The binder, an antibody Fv, covers a helix and the neighbouring loops and strands of a KTSC domain-containing protein from Enterococcus. This surface combines aromatic side chains, serine-bearing loops and two adjacent arginines.

Target: MRMTPVKSSFLSAFGYDRDSKELCVVFPSGAYTHSGVPQNIYEGLSTAQSKDFFYRRHIAQYPIRKEN

Starting design: VH: QVQLVQSEAEVKKPGSSVKVSCKASGGTFNGYVVSWVRQAPGQGLEWMGGIFPKFGDANYAQKFQGRVTITADKSTSTAYMELSSLRSEDTAVYYCAREDDDDSESSRYTLGYWGQGTLVTVSS VL: DIQMTQSPSSLSASVGDRVTITCRASQSINSYLNWYQQKPGKAPKLLIYAASNLQSGVPSRFSGSGSGTDFTLTISSLQPEDFATYYCQQGKEFPLTFGQGTKVEIK

Folding the sequences together gives this model.
């Protein structure tokens, strides 16, 4: 999965796998993967002015696991 | 009807620590940044830091880096601010504040909900 | 850090007067500017968010304008309950920062 760096208050990177519909996010506490993320939600994050804010409002509710 | 209820006023000696609590009710806790803002007597508002409770990640103003620790307990919907190595100039009212519910990006870091404040007095 | 400078630090006005308070940011904050009212012994209360949006339940005599670095809070007809200290705050980036406040007094 290719990761895109982000400059924000908390979120530092994200990546998306279109086939599995998994979105990985990196925070100071670690990396997390959301499942079942539609491509249009990923595209919204990718183009958002405040990716940190977009994450909190639109992505945080998707099923999640913490990566090792 | 989001409400933030803070712990009671405290009197502390110089060099000690204080931990102030902020219990949220009436809304979702985990998905909103909670900030801590202090106000010394007769002075303005000063942001100390904020936390994203879902992951427990916190950011601090440089002035407080190393002395302040902000944490959250998701199971009780409670944020905490601990300030160490207290000095007389730390005498202030300490507020917690949560970002507003609005989904518009233009409302980011708008402090829509405030606790009642906790007076911390550091007597020398 | 983004510094916020309010003007004036205090003012005296009569009921019915038009009151204008200004806030200047040390760099562009787009429209991420909020206004708060604080009465003695009380927590701040949000009045205006995103420079010009009136918070629900706030009287329409309050209005905000500006973008970039220069912002204004206006009270079109001052009421007795409007005696308070007013703060601007930038929401563009951490650390969040406030203006030093403007105290509005009756006279």
């Amino acid at each position: 999965m290719r990761m895109t760096p982000v400059k924000s208050s908390f979120l530092s990177a994200f990546g998306y796998d279109r086939d599995s519909k998994e979105l990985c996010v990196v925070f100071p506490s670690g990396a997390y993967t959301h499942s079942g993320v539609p491509q249009n939600i990923y595209e919204g994050l990718s183009t958002a002015q405040s990716k940190d804010f977009f994450y909190r409002r639109h992505i945080a509710q998707y099923p999640i696991r913490k990566e090792n | 009807q989001v409400q933030l209820v803070q712990s009671e006023a405290e009197v502390k000696k110089p060099g000690s620590s204080v931990k102030v609590s902020c219990k949220a009710s009436g809304g979702t806790f985990n998905g909103y940044v909670v900030s801590w803002v202090r106000q010394a007597p007769g002075q303005g508002l000063e942001w100390m830091g904020g936390i994203f409770p879902k992951f427990g990640d916190a950011n601090y103003a440089q002035k407080f880096q190393g002395r302040v620790t902000i944490t959250a307990d998701k199971s009780t919907s409670t944020a905490y601010m601990e300030l160490s190595s207290l000095r007389s100039e730390d005498t202030a009212v300490y507020y917690c504040a949560r970002e507003d519910d609005d989904d518009s990006e233009s409302s980011r870091y708008t402090l829509g909900y405030w606790g009642q404040g906790t007076l911390v007095t550091v007597s020398s | 850090d983004i510094q916020m400078t309010q003007s004036p630090s205090s003012l005296s006005a009569s009921v019915g007067d038009r009151v204008t308070i200004t806030c200047r940011a040390s760099q562009s904050i787009n429209s991420y500017l909020n206004w708060y009212q604080q009465k003695p012994g009380k927590a701040p209360k949000l009045l205006i968010y995103a420079a010009s949006n009136l918070q629900s339940g706030v009287p329409s005599r309050f209005s905000g304008s500006g973008s970039g670095t220069d912002f204004t809070l206006t009270i079109s007809s001052l009421q007795p309950e409007d005696f308070a200290t007013y703060y601007c705050q930038q929401g563009k980036e951490f650390p969040l920062t406030f203006g030093q406040g403007t105290k509005v007094e009756i006279k």

All structures and binding outcomes here are computational predictions; nothing has been measured. Numbering runs sequentially along each chain rather than following an antibody scheme.

## Step 1: Y32N and Y109F

Heavy-chain Tyr32 rests against target Arg57, and heavy-chain Tyr109 hydrogen-bonds to target Ser9 and Asp52. The Y32N, Y109F variant shows much poorer predicted binding. Asn32 hydrogen-bonds to Arg57, while Phe109 only grazes target Ser9 and Arg56. Losing either the ring at 32 or the hydroxyl at 109 could be responsible.

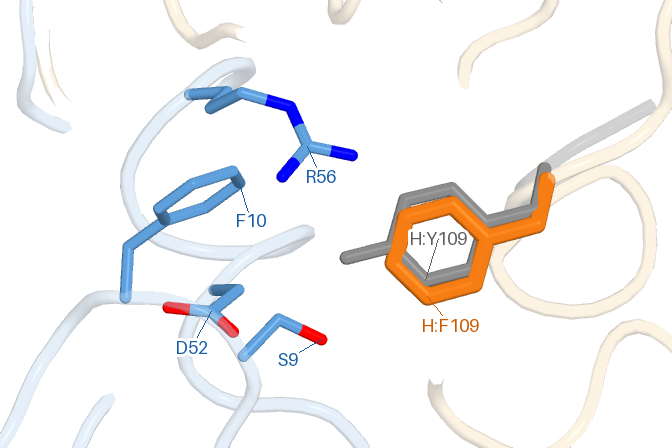
Heavy-chain Y109F near target Ser9, Phe10, Asp52 and Arg56, with the old side chain gray, the new orange and the target blue. Throughout, dashed lines are the polar contacts of just the one model drawn; the description keeps to bonds found in a majority of the models.

## Step 2: D103W and Y109F

Heavy-chain D103W replaces a salt-bridge partner of target Arg57, and Y109F again removes the hydroxyl. Together they sharply reduce predicted binding. No reliable complex emerges. Y109F is common to both steps, which makes it suspect without isolating it.

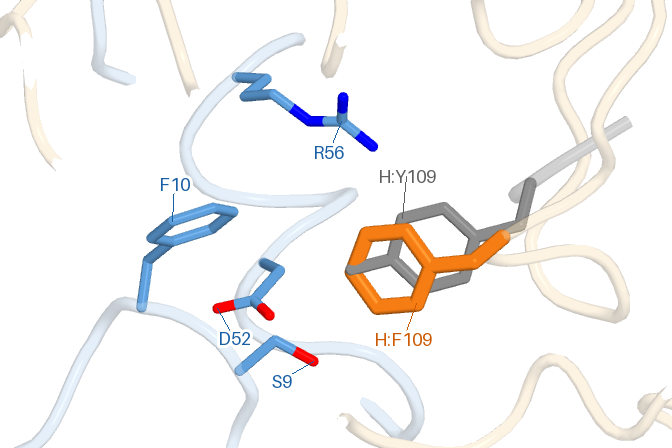
Heavy-chain Y109F with target Ser9, Phe10, Asp52 and Arg56.

## Step 3: K54L

Heavy-chain Lys54 lies against target Ala60 and hydrogen-bonds to its backbone. Following K54L, predicted binding is greatly reduced. Leucine meets target Tyr55, Ala60 and Ile64, but the binder shifts, gaining contacts around target Ala60 and Gln61 and losing others with Phe27, Arg56 and Arg57. This rearrangement may be the real cost.

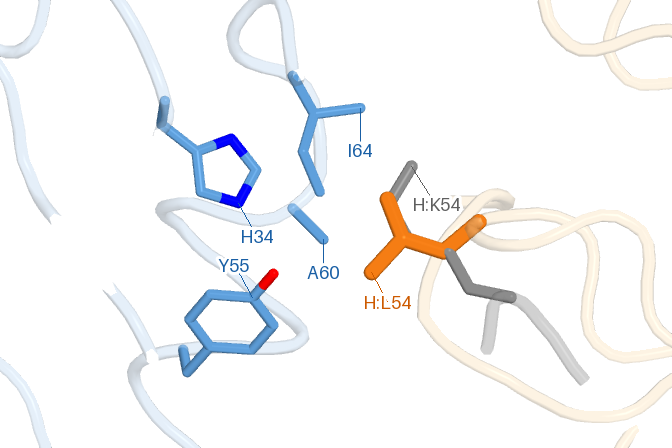
Heavy-chain K54L with target His34, Tyr55, Ala60 and Ile64.

## Step 4: E99R and F94P

Heavy-chain Glu99 forms salt bridges with target Arg56 and Arg57; light-chain Phe94 leans on target Ser9 and Phe10. When E99R and F94P are introduced, modelled binding is severely weakened. The binder's placement becomes uncertain. Charge repulsion and the lost ring are both plausible causes.

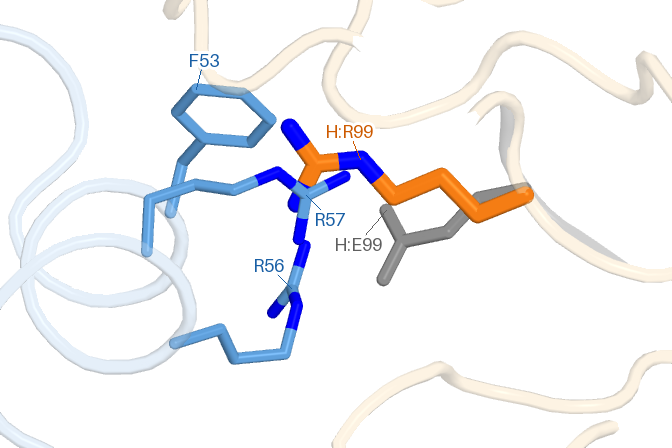
Heavy-chain E99R, laid onto the earlier pose, with target Phe53, Arg56 and Arg57.

## Step 5: D57H

Heavy-chain Asp57 fits against target Phe10, Pro28 and Ser29, hydrogen-bonding to the serine's side chain and backbone. If you make D57H, expected binding goes far down. No dependable pose remains, probably because the larger imidazole cannot reproduce the compact carboxylate's bonds.

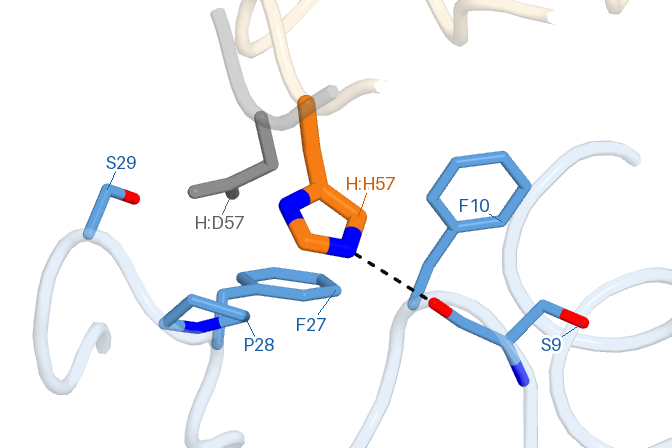
Heavy-chain D57H with target Ser9, Phe10, Phe27, Pro28 and Ser29.

## Step 6: E99P and R108G

Heavy-chain Glu99 pairs with both target arginines, while heavy-chain Arg108 hydrogen-bonds to target Ser50 and lies against it and Phe53. With E99P and R108G, modelled engagement fades badly. The complex cannot be placed with confidence. Both mutations remove contacts and may reshape CDR-H3, so neither can be singled out.

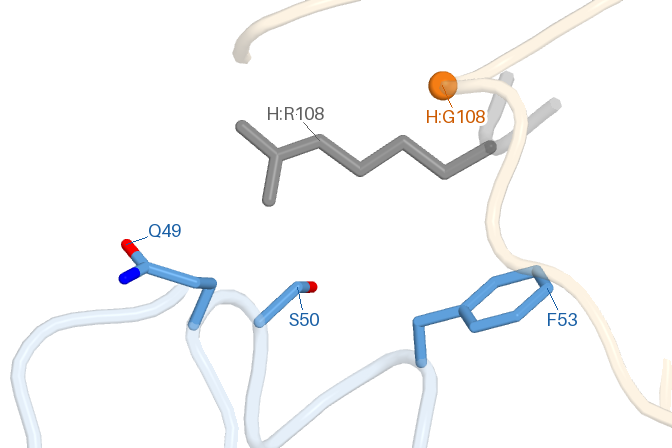
Heavy-chain R108G, laid onto the earlier pose, with target Gln49, Ser50 and Phe53.

## Step 7: R108K

Heavy-chain R108K changes the same neighbour of target Ser50 and Phe53, keeping its charge. The variant shows better predicted binding and becomes the best design so far. Lysine retains the packing without the hydrogen bond, suggesting that a long side chain matters more than that bond. The contacts do not explain the gain itself.

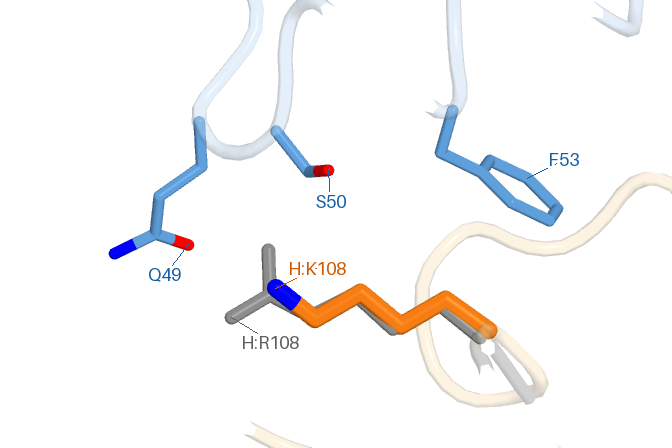
Heavy-chain R108K with target Gln49, Ser50 and Phe53.

## Step 8: S107E

Heavy-chain Ser107 only brushes target Phe53. In this binder, S107E reduces predicted binding and is dropped. Glutamate makes equally little contact, although light-chain Tyr32 gains a hydrogen bond to target Gln49. Extra charge in an already acidic loop might be unfavorable, but the contacts offer no explanation.

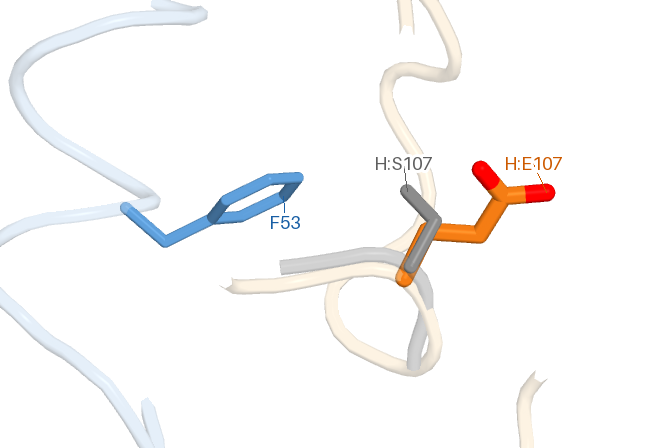
Heavy-chain S107E beside target Phe53.

## Step 9: G31N and D102S

Heavy-chain Gly31 skims target Arg56 and Arg57, and heavy-chain Asp102 bonds to Arg57 through its own backbone. Following G31N and D102S, predicted binding is enhanced, and both carry forward.

Asn31 stays peripheral, and Ser102 keeps the backbone bond, which needs no carboxylate. Heavy-chain Tyr109 now settles against Arg56, while heavy-chain Asp103 loses its salt bridge, so that bridge seems dispensable. Either mutation could account for the gain.

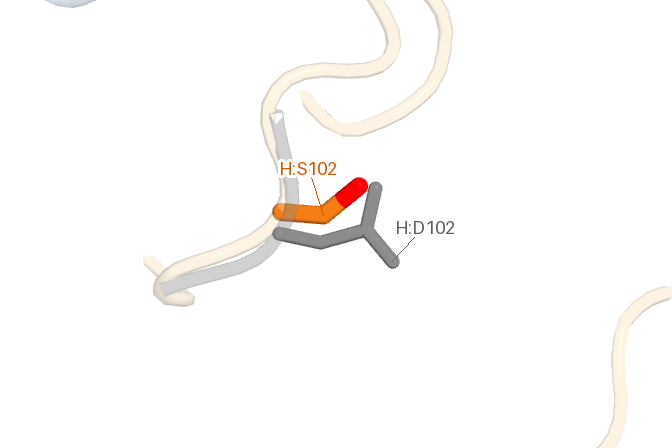
Heavy-chain D102S, with no target residue close enough to be drawn.

## Step 10: N59K and N30L

Heavy-chain Asn59 hydrogen-bonds to the backbone of target Ser9; light-chain Asn30 hardly reaches target Gln49. When N59K and N30L enter the best design so far, modelled binding improves, and both are kept.

Lys59 preserves the bond and adds packing against target Phe10, plausibly through its longer hydrocarbon stem. Leu30 remains marginal, while light-chain Tyr32 bonds to Gln49. The two mutations' contributions cannot be separated.

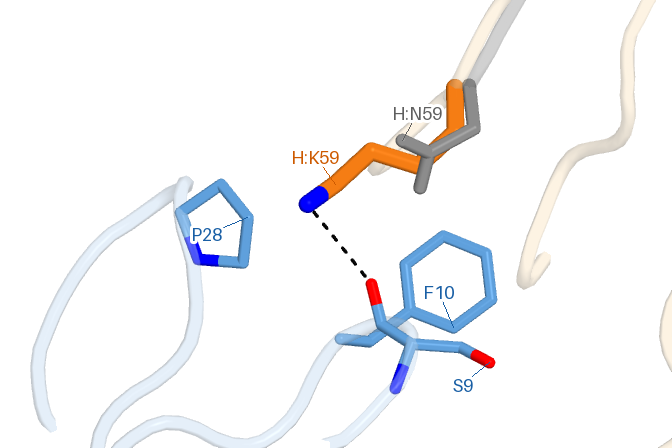
Heavy-chain N59K with target Ser9, Phe10 and Pro28.

## Step 11: F52L

Heavy-chain Phe52 nestles among target Phe10, Phe27, Tyr55 and Arg56. If you make F52L, expected binding drops steeply. Leucine reaches only Phe10 and Arg56, and heavy-chain Tyr109 loses its packing on Arg56. Hydrophobicity alone seems insufficient to span this aromatic cluster.

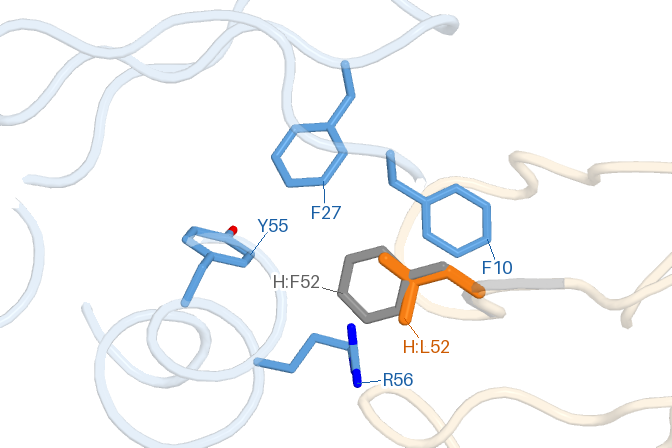
Heavy-chain F52L with target Phe10, Phe27, Tyr55 and Arg56.

## Step 12: K54L

Heavy-chain Lys54 still bonds to the backbone of target Ala60 when K54L is tried on the updated design. Modelled engagement remains roughly steady, and the mutation is not adopted.

Leucine only grazes target Tyr55 and Ala60, but heavy-chain Lys108 and Tyr109 gain hydrogen bonds to target Ser50 and Arg56, respectively. Unlike in step 3, the pose holds, so the need for this lysine apparently depends on the rest of the interface.

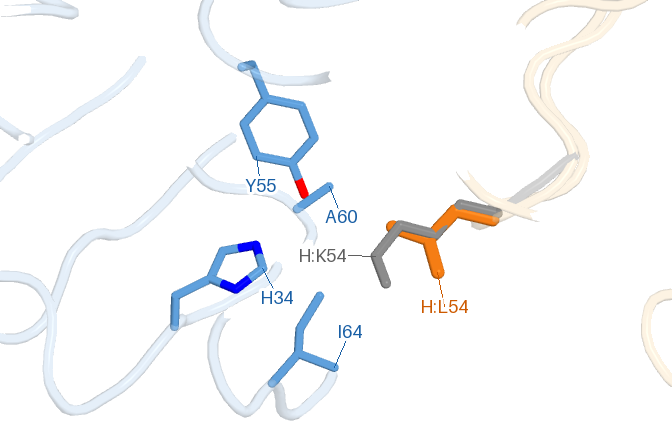
Heavy-chain K54L with target His34, Tyr55, Ala60 and Ile64.

## Step 13: V33Y and D103P

Heavy-chain Val33 sits against target Arg56, while heavy-chain Asp103 now only skirts target Phe53, Arg57 and His58. The V33Y, D103P variant shows far poorer predicted binding. No trustworthy pose is found. Tyrosine may crowd Arg56, or proline may distort the loop.

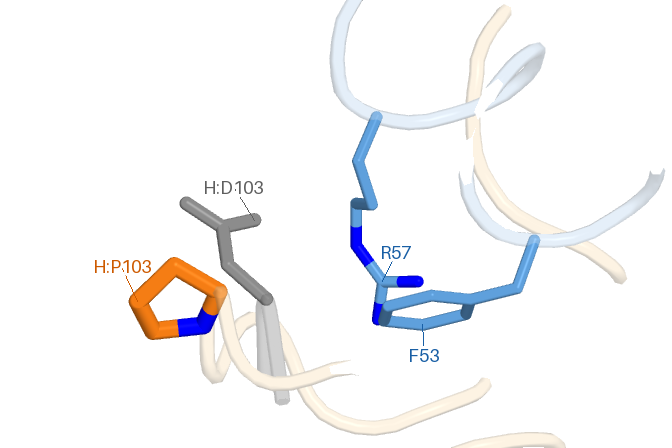
Heavy-chain D103P with target Phe53 and Arg57.

## Step 14: F52L and Y32T

Heavy-chain Phe52 spans the aromatic cluster, and light-chain Tyr32 hydrogen-bonds to target Gln49. Combining F52L with light-chain Y32T greatly reduces predicted binding. Leucine again misses target Phe27 and Tyr55, and threonine makes no lasting contact. Since F52L alone is very costly, this says little about Y32T.

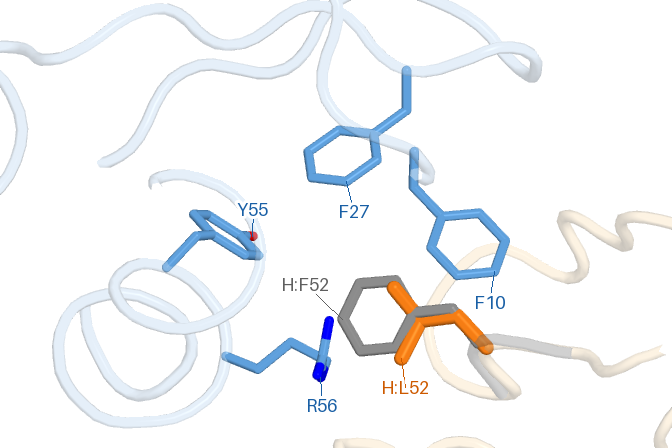
Heavy-chain F52L with target Phe10, Phe27, Tyr55 and Arg56.

## Step 15: N31W

Heavy-chain Asn31 lightly touches target Arg56, Arg57, Ala60 and Gln61. Following N31W, predicted binding is much reduced.

Tryptophan presses against Arg56 and Ala60 and makes a backbone hydrogen bond with Arg56. However, heavy-chain Tyr32, Val33 and Phe52 lose their respective contacts with target Arg57, Arg56 and Tyr55. The bulky ring probably gains its own contacts by displacing its neighbours.

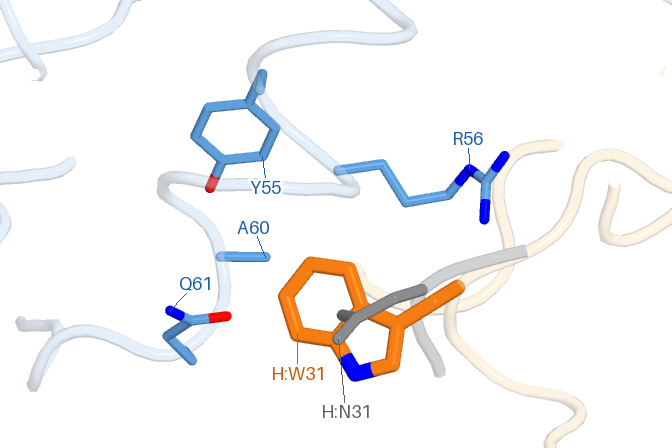
Heavy-chain N31W with target Tyr55, Arg56, Ala60 and Gln61.

## What the target asks of a binder

The best design overall comes from step 10 and carries heavy-chain G31N, N59K, D102S and R108K with light-chain N30L. Its interface is confidently modelled, and its predicted binding is far better than the starting design's.

Final design: VH: QVQLVQSEAEVKKPGSSVKVSCKASGGTFNNYVVSWVRQAPGQGLEWMGGIFPKFGDAKYAQKFQGRVTITADKSTSTAYMELSSLRSEDTAVYYCAREDDSDSESSKYTLGYWGQGTLVTVSS VL: DIQMTQSPSSLSASVGDRVTITCRASQSILSYLNWYQQKPGKAPKLLIYAASNLQSGVPSRFSGSGSGTDFTLTISSLQPEDFATYYCQQGKEFPLTFGQGTKVEIK

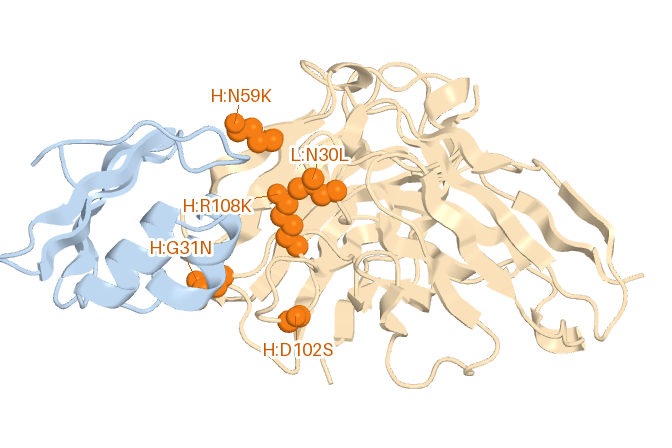
The final complex, with the target pale blue, the binder pale orange and the mutated side chains as orange spheres.

The predictions favor an aromatic core: heavy-chain Phe52 against target Phe10, Phe27 and Tyr55, beside the unvaried heavy-chain Phe55. They also favor a compact hydrogen-bond acceptor, heavy-chain Asp57, at target Ser29, and lysine's long stem at heavy-chain 108 against target Ser50 and Phe53.

Other preferences rest on paired mutations and are less certain. Around target Arg56 and Arg57, they point to acidic heavy-chain Glu99, flanked by Tyr32 and a small Val33. At target Ser9 and Phe10, they point to heavy-chain Lys59 and Tyr109 with light-chain Phe94.

The predictions argue against shrinking heavy-chain Phe52, replacing Asp57 with histidine, adding bulk at 31 or placing glutamate at 107 in that chain. A new contact appears worthwhile only when the surrounding ones survive.